# Substitutions in an antibody Fv modelled against a core-binding domain protein

The target is a core-binding (CB) domain-containing protein from Clostridiaceae.

Target sequence, whose residues carry no prefix: MTKSNFKAYLKKQGQSIGKYYPKGKALGLNAINDIIMWANRVERLFDLNLDVIAQGSKETQELLKKINHSNLVSDKQKRNYSGAVRAYFEFINGHVLPSEQ

Starting Fv, with heavy (H:) and light (L:) chains each numbered sequentially: VH: QVQLQQSGPRLVRPSQTLSLTCAISGDSVSNETVKWSWIRQSPSRGLEWLGRTSYEPSWRNDYAVSVKSRITVNPDTSRNQFTLQLNSVTPEDTALYYCARSGGLGDEYVYDAFDYWGQGTLVTVSS VL: QSALTQPASVSGSPGQSITISCTGTSSDVGYLPFVNWYQQHPDKAPKVLLYEGDFRASGVSSRFSGSKSGNTASLTISGLQAEDQADYHCSSLDADDHIVFGGGTKLTVL

Predicted complex (target, then binder):
């Protein structure tokens, strides 16, 4: 994970639009640090590199399934970790992760 | 070198407010990369995290559900310290109280591991 | 009830290896890849040994190692020494990302 560039991306997005959390508010430094922390925890939990996984929509969707079905992650953590993965995908690709159908 | 020096009374009467201070040297209470916690220890409950304060870049507090209605953690940037206030204490609040820093280990985003601890203050709540 | 379960005590002889377990009580609490381990000598504050499962804190001997299997994290101390006699605590996160501690394990070196 390219932490410094991801942090700069989140600052830019949070200052422009409250896109991630909460809607209509600027994304504060605490929320940015939490998102980076959650992304880092996903990499450690699943022994992966988000710079690799987030390049592909299919690979990213497979990771979100792993998070959602894990017995090792609470329901609140599932939401937070999935949100961080989606944010990292948008950082890498410049667009939101497509819905799987 | 970071050091945390605790002070405060060792005896508190039931229903009163327990107040403790943690003075910081070698770091700033407003350091944006770390968080400042109070943790207590008793023979019956072991270690118990109570709450924390952090500067992000406004002050954020987080409190354990078990004490949320009674606790306040306050930073003081002018004295470079942070305080614990626990209201309406009972004998069950008798414990060894620690202040601790998190977020200084390896990767700066590890906020759940405590690398520096105060010396501890044993507080007895009894009449 | 603690969300993390540790044995109350373990013992070993000098030179042996011992293992201390830390088990999450459910899939909702006590997530093990984020387990931290602390050593506490009598009348001293806890000292972090391992963080995020198996990363050693600065100055911690390589005799201390961490591992996981399922919802159980383990601290292993190899080449047991008299100075290793202490209390050992694990910690992790609850569903609100608040810190929870295990009940602690007293290690006796015989």
């Amino acid at each position: 994970m390219t932490k410094s560039n991801f942090k700069a991306y989140l600052k830019k997005q949070g200052q422009s639009i409250g896109k991630y959390y909460p809607k209509g508010k600027a994304l504060g430094l605490n929320a940015i640090n939490d998102i980076i922390m959650w992304a880092n925890r996903v990499e450690r939990l699943f022994d992966l590199n988000l710079d690799v996984i987030a390049q592909g929509s299919k690979e990213t969707q497979e990771l979100l399934k792993k998070i959602n079905h894990s017995n090792l992650v609470s329901d609140k953590q599932k939401r937070n970790y999935s949100g961080a993965v989606r944010a990292y995908f948008e950082f890498i690709n410049g667009h939101v992760l497509p819905s799987e159908q | 070198q970071v050091q945390l020096q605790q002070s405060g009374p060792r005896l508190v009467r039931p229903s009163q407010t327990l107040s403790l201070t943690c003075a910081i040297s070698g770091d700033s209470v407003s350091n944006e990369t770390v968080k400042w916690s109070w943790i207590r220890q008793s023979p019956s409950r072991g270690l118990e995290w109570l709450g924390r304060t952090s500067y992000e870049p406004s002050w954020r507090n987080d409190y354990a559900v078990s004490v949320k209605s009674r606790i306040t953690v306050n930073p003081d940037t002018s004295r470079n310290q942070f305080t614990l206030q626990l209201n309406s204490v009972t004998p069950e609040d008798t414990a060894l109280y620690y202040c601790a820093r998190s977020g200084g280990l390896g990767d700066e985003y590890v906020y759940d591991a405590f690398d520096y601890w105060g010396q501890g203050t044993l507080v007895t709540v009894s009449s | 009830q603690s969300a993390l379960t540790q044995p109350a005590s373990v013992s070993g002889s000098p030179g042996q290896s011992i293992t201390i377990s830390c088990t999450g009580t459910s899939s909702d609490v006590g997530y093990l890849p984020f387990v931290n381990w602390y050593q506490q000598h009598p009348d001293k504050a806890p000292k972090v040994l391992l963080y995020e499962g198996d990363f050693r804190a600065s100055g911690v001997s390589s005799r201390f190692s961490g591992s996981k299997s399922g919802n159980t994290a383990s601290l292993t101390i190899s080449g047991l020494q008299a100075e290793d006699q202490a209390d050992y605590h694990c910690s992790s996160l609850d569903a609100d990302d608040h810190i929870v501690f295990g009940g602690g394990t007293k290690l006796t070196v015989l």

All structures and binding effects described here are computational predictions, and none rests on experimental measurement.

## 1. Position L:27

The first candidate has asparagine in place of L:Ser27, a CDR-L1 residue with no stable contact to the target. Predicted binding is essentially unchanged, and the starting design remains the current lead. Asparagine finds no partner either, which probably explains the indifference.

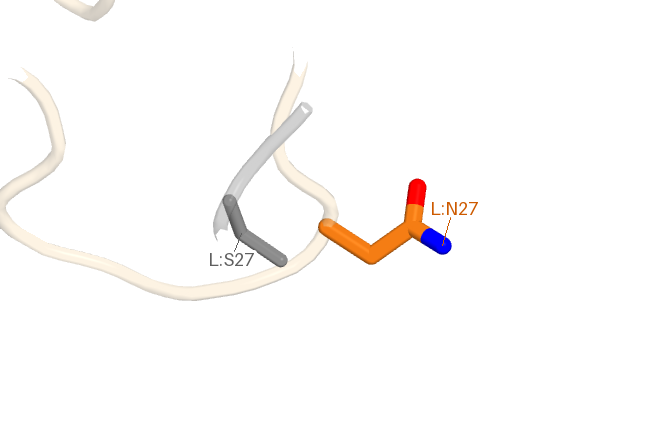
Asparagine (orange) in place of L:Ser27 (gray), with the earlier binder superposed on the new pose; target residues, blue in close-ups, are too distant to appear. These views use one predicted model apiece and draw its polar contacts as dashes; the description keeps to bonds found in a majority of the models.

## 2. Position L:33

Methionine is tried in place of L:Pro33, which rests against target Leu45 from CDR-L1. The candidate matches the current lead in silico and is set aside. Methionine meets the same leucine, so one nonpolar contact apparently stands in for another.

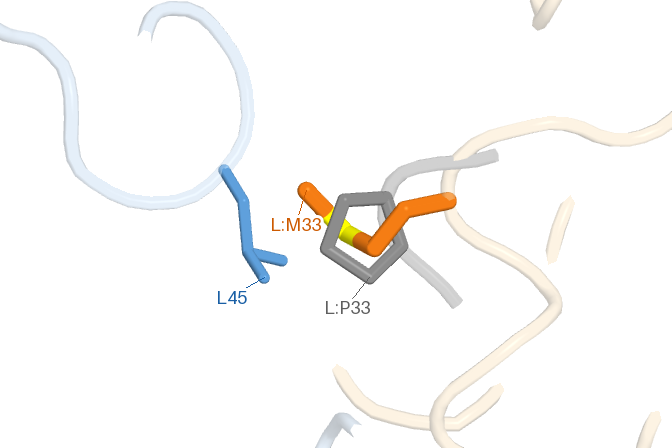
Methionine in place of L:Pro33, with target Leu45.

## 3. Position H:57

In CDR-H2, tyrosine goes in place of H:Pro57, which has no consistent partner. Predicted binding holds level, and the substitution is not kept. Tyrosine lies against Gly28 and L:Asp97 pairs with Lys76, but the salt bridge from H:Asp112 to Arg41 disappears. Gains and losses may cancel.

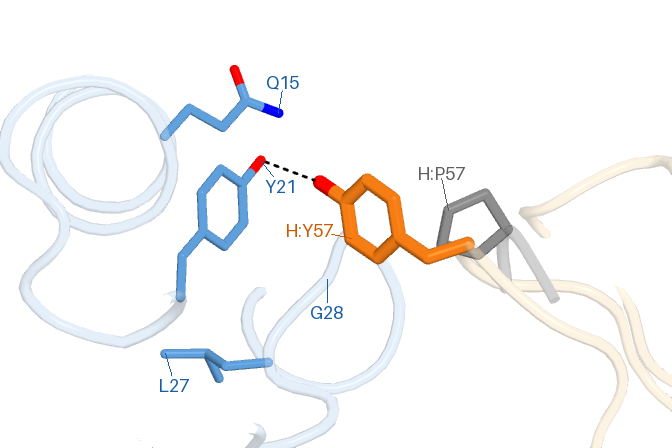
Tyrosine in place of H:Pro57, with the earlier binder superposed, beside target Gln15, Tyr21, Leu27 and Gly28.

## 4. Position L:31

This candidate carries methionine in place of L:Tyr31, a CDR-L1 residue that grazes Leu72, Val73 and Gln77. It performs much like the current lead in silico, so tyrosine stays. Methionine only brushes Leu72, suggesting that neither side chain contributes much.

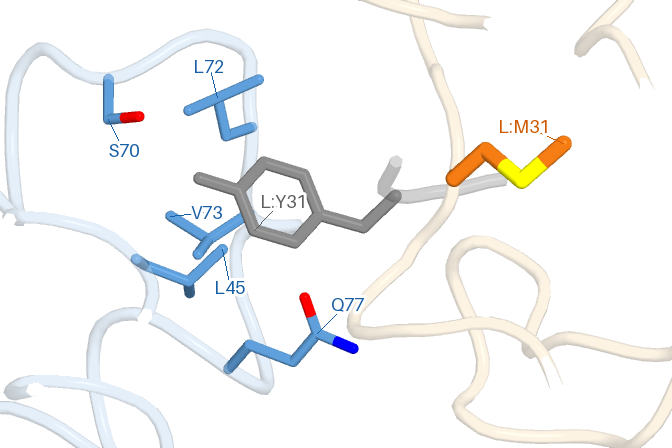
Methionine in place of L:Tyr31, with target Leu45, Ser70, Leu72, Val73 and Gln77.

## 5. Position H:56

Glycine goes in place of H:Glu56, which lies against Asn30 from CDR-H2. The substitution is predicted to impair binding and is dropped. No reliable pose emerges, so new contacts cannot be assigned. Losing the side chain and loosening the loop are both plausible costs.

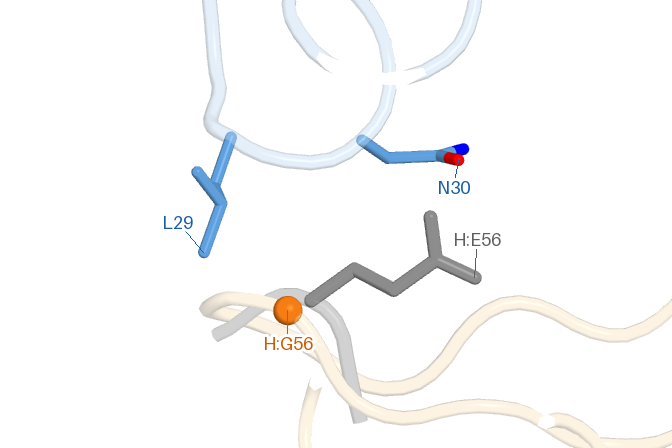
Glycine in place of H:Glu56, superposed on the earlier pose, with target Leu29 and Asn30.

## 6. Position H:35

Aspartate is tried in place of H:Lys35, a CDR-H1 residue in marginal contact with Asn30 and Asp34. The candidate underperforms severely in silico and is discarded. Its placement on the target is uncertain, but turning a positive charge negative near Asp34 would be expected to cause repulsion.

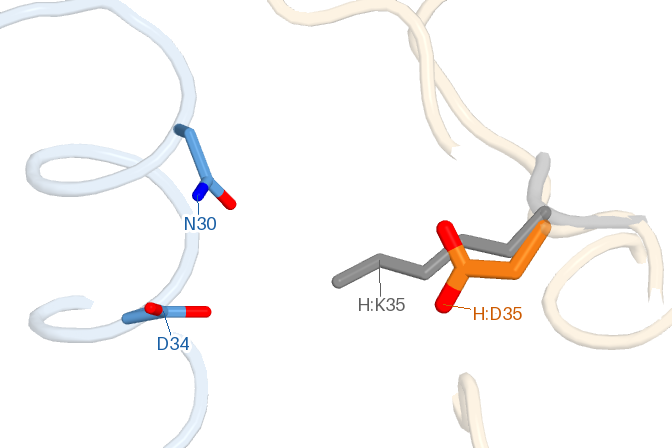
Aspartate in place of H:Lys35, superposed on the earlier pose, with target Asn30 and Asp34.

## 7. Position L:31

Here lysine stands in place of L:Tyr31, whose contacts with Leu72, Val73 and Gln77 are only glancing. The substitution is predicted to improve binding greatly, and this candidate becomes the current lead.

Lysine lies against Leu72 and donates a hydrogen bond to the backbone of Asn71. Target loops often leave carbonyl oxygens exposed, and a flexible chain ending in an ammonium group probably reaches one where tyrosine and methionine do not. CDR-H1 also engages more closely: the backbones of H:Glu32 and H:Val34 hydrogen-bond to Asn30, and H:Thr33 meets Leu29.

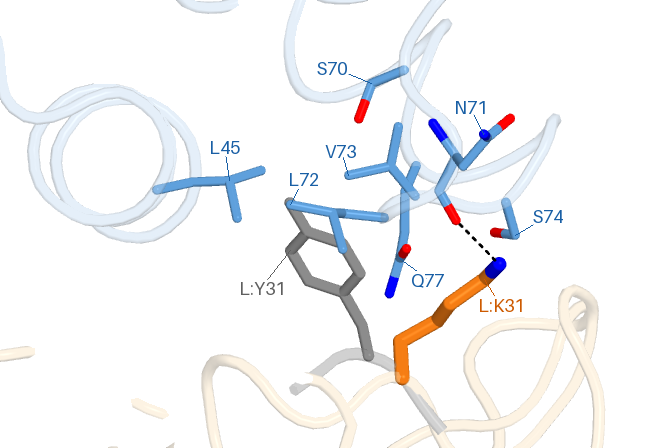
Lysine in place of L:Tyr31, with target Leu45, Ser70 through Ser74, and Gln77.

## 8. Position H:112

In CDR-H3, arginine goes in place of H:Asp112, the salt-bridge partner of Arg41. The substitution is predicted to impair binding sharply and is not retained. The Fv shifts, the new arginine pairs with Asp34, and the hydrogen bonds from H:Lys35 to Asn30 and H:Tyr109 to Lys7 vanish. Repulsion from Arg41 likely drives a rearrangement that the new ion pair cannot repay.

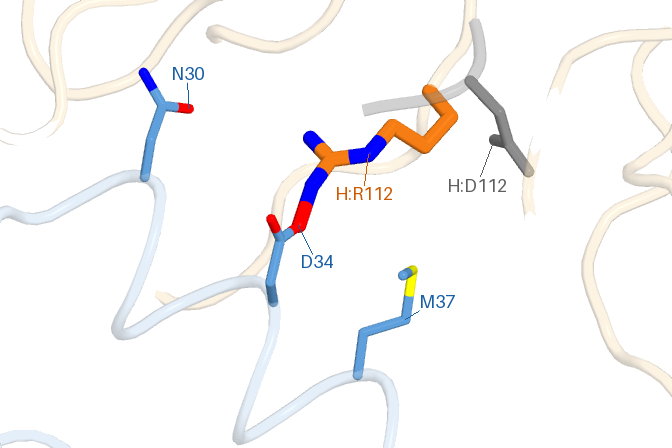
Arginine in place of H:Asp112, with the earlier binder superposed, beside target Asn30, Asp34 and Met37.

## 9. Position H:57

Serine is tried in place of H:Pro57, which in the current lead skims Ala26 and Gly28. The candidate underperforms in silico, so proline stays. Serine skims the same residues, while H:Tyr111 loses its hydrogen bond to Trp38. Local contacts do not explain the decline; perhaps serine offers neither the rigidity of proline nor the surface of tyrosine.

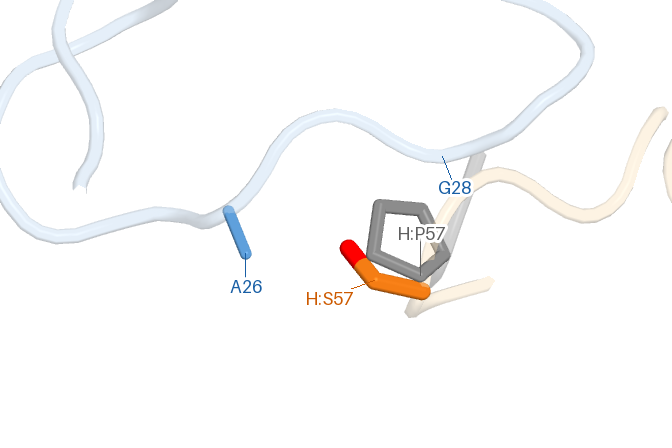
Serine in place of H:Pro57, with target Ala26 and Gly28.

## 10. Position H:110

This candidate has isoleucine in place of H:Val110, a CDR-H3 residue seated against Met37. In silico it underperforms by a wide margin and is dropped. The pose changes, isoleucine keeps no lasting contact, H:Tyr111 lets go of Asp34 and Trp38, and H:Lys35 loses its bond to Asn30. The site may be too snug for an extra carbon.

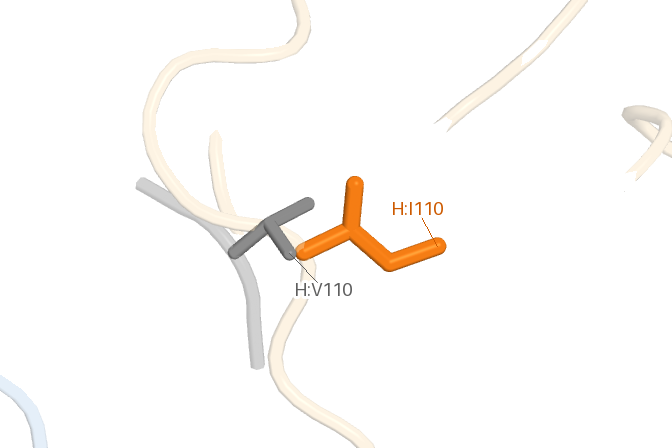
Isoleucine in place of H:Val110, with the earlier binder superposed and no target residue near enough to show.

## 11. Position H:34

Leucine goes in place of H:Val34, whose backbone hydrogen-bonds to Asn30 from CDR-H1. No appreciable change in binding is predicted, and valine is kept. The bond persists with leucine, as is reasonable for an interaction made by the main chain.

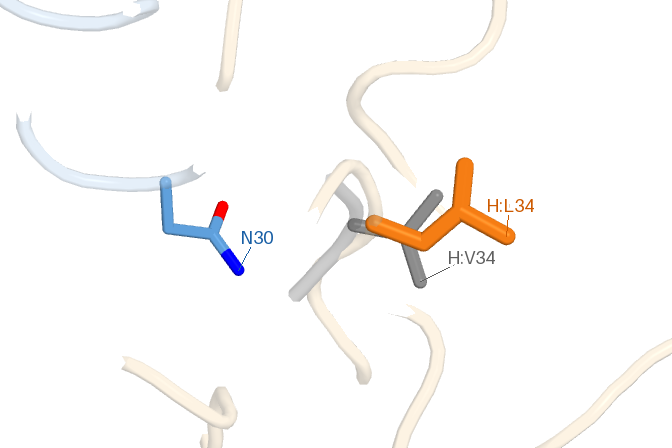
Leucine in place of H:Val34, with target Asn30.

## 12. Position L:95

In CDR-L3, proline stands in place of L:Ala95, which hydrogen-bonds through its backbone to Ser74. The candidate ties with the current lead in silico and does not displace it. Proline keeps the bond despite having no amide hydrogen, which points to the carbonyl oxygen as the group involved.

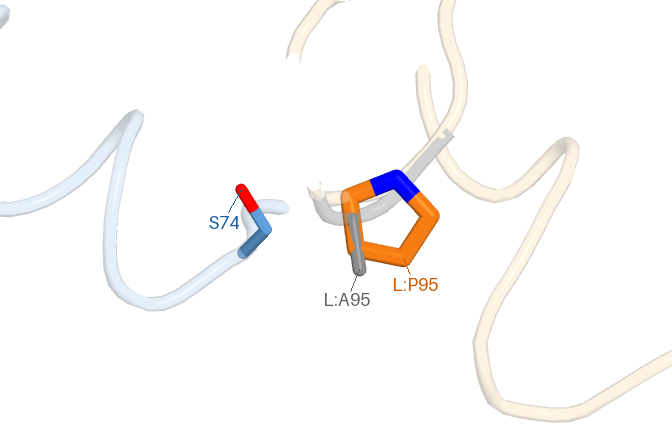
Proline in place of L:Ala95, with target Ser74.

## 13. Position H:33

Serine is tried in place of H:Thr33, which leans on Leu29 from CDR-H1. The predicted effect on binding is neutral, and threonine remains. Serine makes only faint contact with Leu29, Asn30 and Asn33, but H:Glu32 gains a hydrogen bond to the Leu29 backbone, possibly offsetting the missing methyl group.

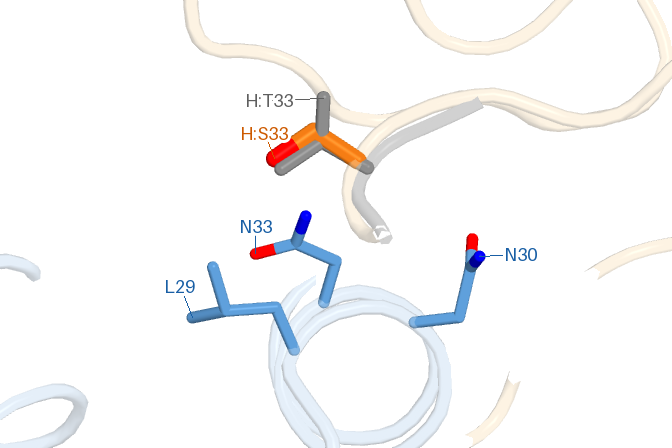
Serine in place of H:Thr33, with target Leu29, Asn30 and Asn33.

## 14. Position H:108

This candidate has serine in place of H:Glu108, a CDR-H3 residue that forms a salt bridge with Lys3 and a hydrogen bond with Asn40. It runs level with the current lead in silico and is not adopted. Serine loses both interactions and merely brushes Lys3 and Met37. The contacts do not account for this tolerance, although exposed ion pairs often contribute little because water competes for them.

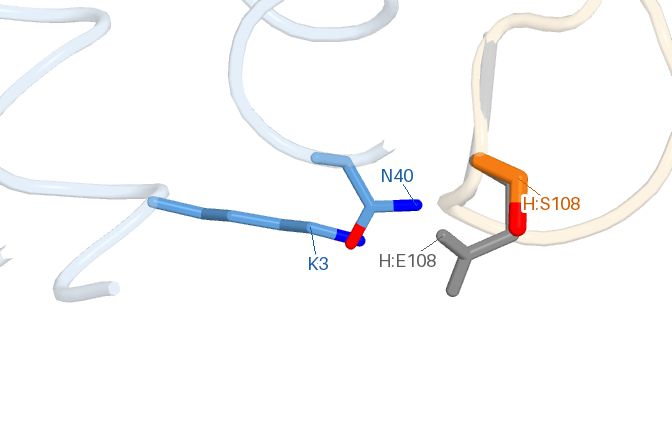
Serine in place of H:Glu108, with target Lys3 and Asn40.

## 15. Position H:56

Aspartate goes in place of H:Glu56, which now touches Asn30 while lying near the like charge of Asp34. The candidate outperforms the current lead in silico and succeeds it, carrying L:Lys31 along.

Aspartate hydrogen-bonds to the backbone of Gly28, Leu29, Asn30 and Ala31, and nestles against Gly28, Asn30 and Ala31. Here a target loop enters a helix, and the first turn of a helix typically offers unpaired amide groups. The shorter acid probably caps that turn, something glycine has no side chain to do, while easing repulsion from Asp34.

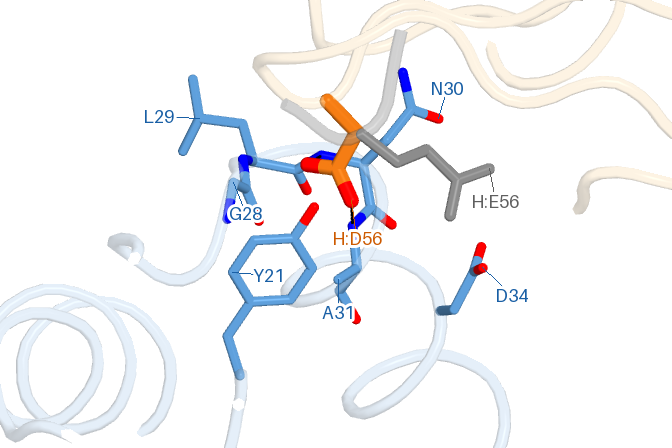
Aspartate in place of H:Glu56, with target Tyr21, Gly28 through Ala31, and Asp34.

## 16. Position L:31

Phenylalanine is tried in place of L:Lys31, which in the current lead lies along Asn71 and Leu72. This is predicted to impair binding substantially, so lysine is retained. The ring hardly reaches Leu72, and heavy-chain contacts rearrange, with H:Lys35 losing its bond to Asn30. Like tyrosine and methionine, phenylalanine lacks the charged tip that this loop seems to prefer.

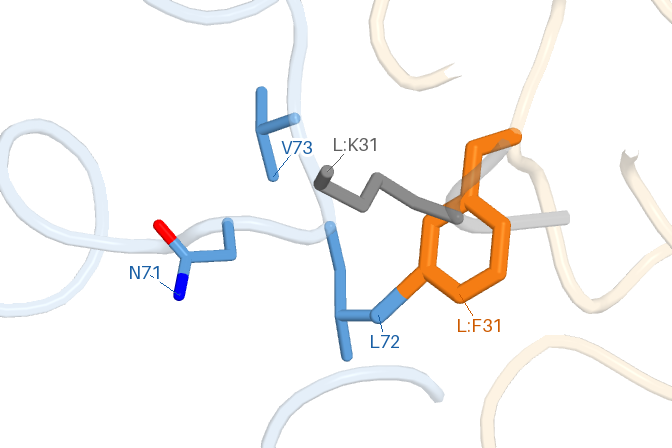
Phenylalanine in place of L:Lys31, with target Asn71, Leu72 and Val73.

## 17. Position L:52

In CDR-L2, phenylalanine stands in place of L:Glu52, which forms salt bridges with Arg41 and Arg44 and a backbone hydrogen bond to Arg44. The candidate underperforms heavily in silico and is set aside. The ring contacts Asn40 and both arginines, and the backbone bond survives, but the salt bridges are gone. Aromatic contact appears to be a poor replacement for charge pairing at this basic patch.

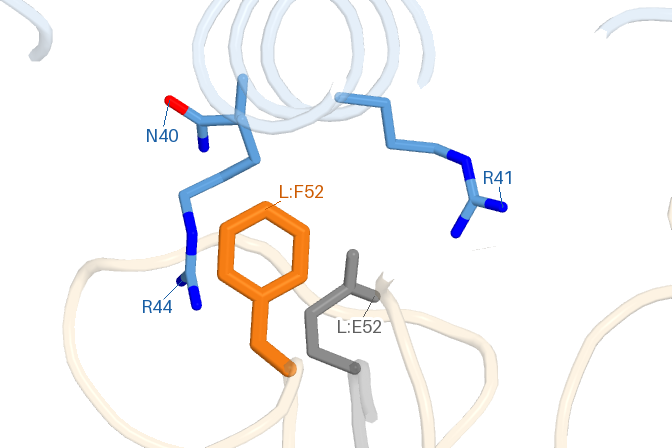
Phenylalanine in place of L:Glu52, with target Asn40, Arg41 and Arg44.

## 18. Position L:97

Histidine goes in place of L:Asp97, a CDR-L3 residue resting against Lys76. The substitution is predicted to impair binding severely, and the current lead stands. The Fv moves, histidine settles against Asp34 and Trp38, and contacts from H:Asp56 to Ala31 and H:Tyr109 to Asn33 are lost. A negative charge near Lys76 may help orient the binder.

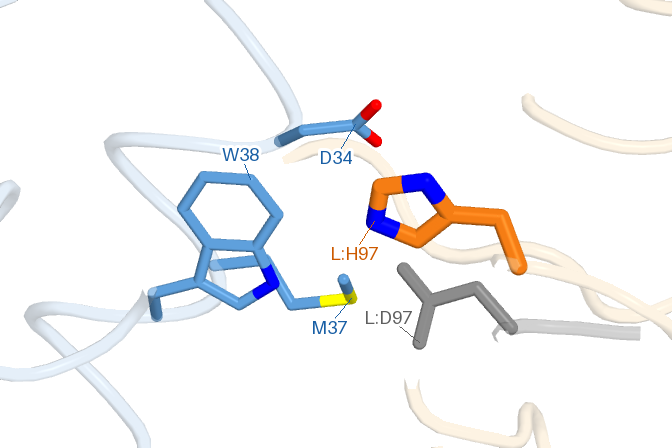
Histidine in place of L:Asp97, with the earlier binder superposed, beside target Asp34, Met37 and Trp38.

## The resulting design

Candidate 15 ranks highest overall. With lysine in place of L:Tyr31 and aspartate in place of H:Glu56, it far outperforms the starting design in silico.

Its sequence: VH: QVQLQQSGPRLVRPSQTLSLTCAISGDSVSNETVKWSWIRQSPSRGLEWLGRTSYDPSWRNDYAVSVKSRITVNPDTSRNQFTLQLNSVTPEDTALYYCARSGGLGDEYVYDAFDYWGQGTLVTVSS VL: QSALTQPASVSGSPGQSITISCTGTSSDVGKLPFVNWYQQHPDKAPKVLLYEGDFRASGVSSRFSGSKSGNTASLTISGLQAEDQADYHCSSLDADDHIVFGGGTKLTVL

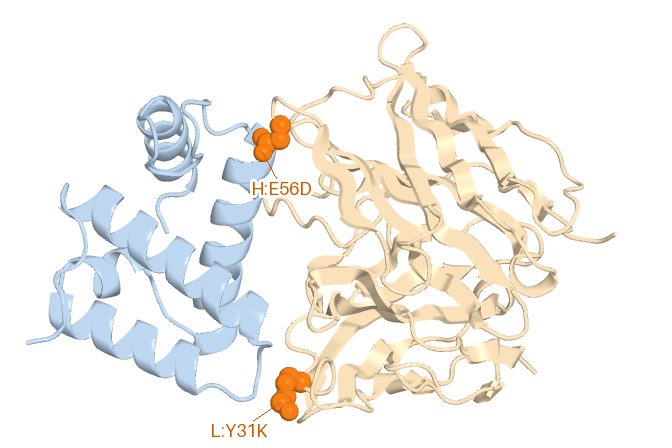
The whole final complex, with the target pale blue, the binder pale orange, and the substituted side chains L:Lys31 and H:Asp56 as orange spheres.

## What the target wants from a binder

The predictions favor charges matched to each part of the surface. The helix start near Asn30 suits a short acid at H:56, and neighboring Asp34 pairs with lysine at H:35. Arg41 and Arg44 call for acids, supplied by H:Asp112, L:Glu52 and L:Asp54, with L:Phe34 and L:Phe55 alongside. The loop at Asn71 and Leu72 prefers lysine at L:31 among the residues tried, and aspartate at L:97 suits Lys76.

Shape also matters in the models. H:Tyr109 reaches Lys7, Asn33 and Ile36, while H:Tyr111 meets Asp34, Met37 and Trp38; between them, valine is strongly favored over isoleucine. Backbone hydrogen bonds from CDR-H1 and CDR-H2 hold Asn30. Positions H:33, H:34, H:108, L:27, L:33 and L:95 each tolerate the one substitution tried, without benefit.

The predictions argue against reversing the charge at H:35 or H:112, exchanging the acids at L:52 or L:97 for rings, putting an aromatic residue at L:31, enlarging H:110, or using glycine at H:56 or serine at H:57.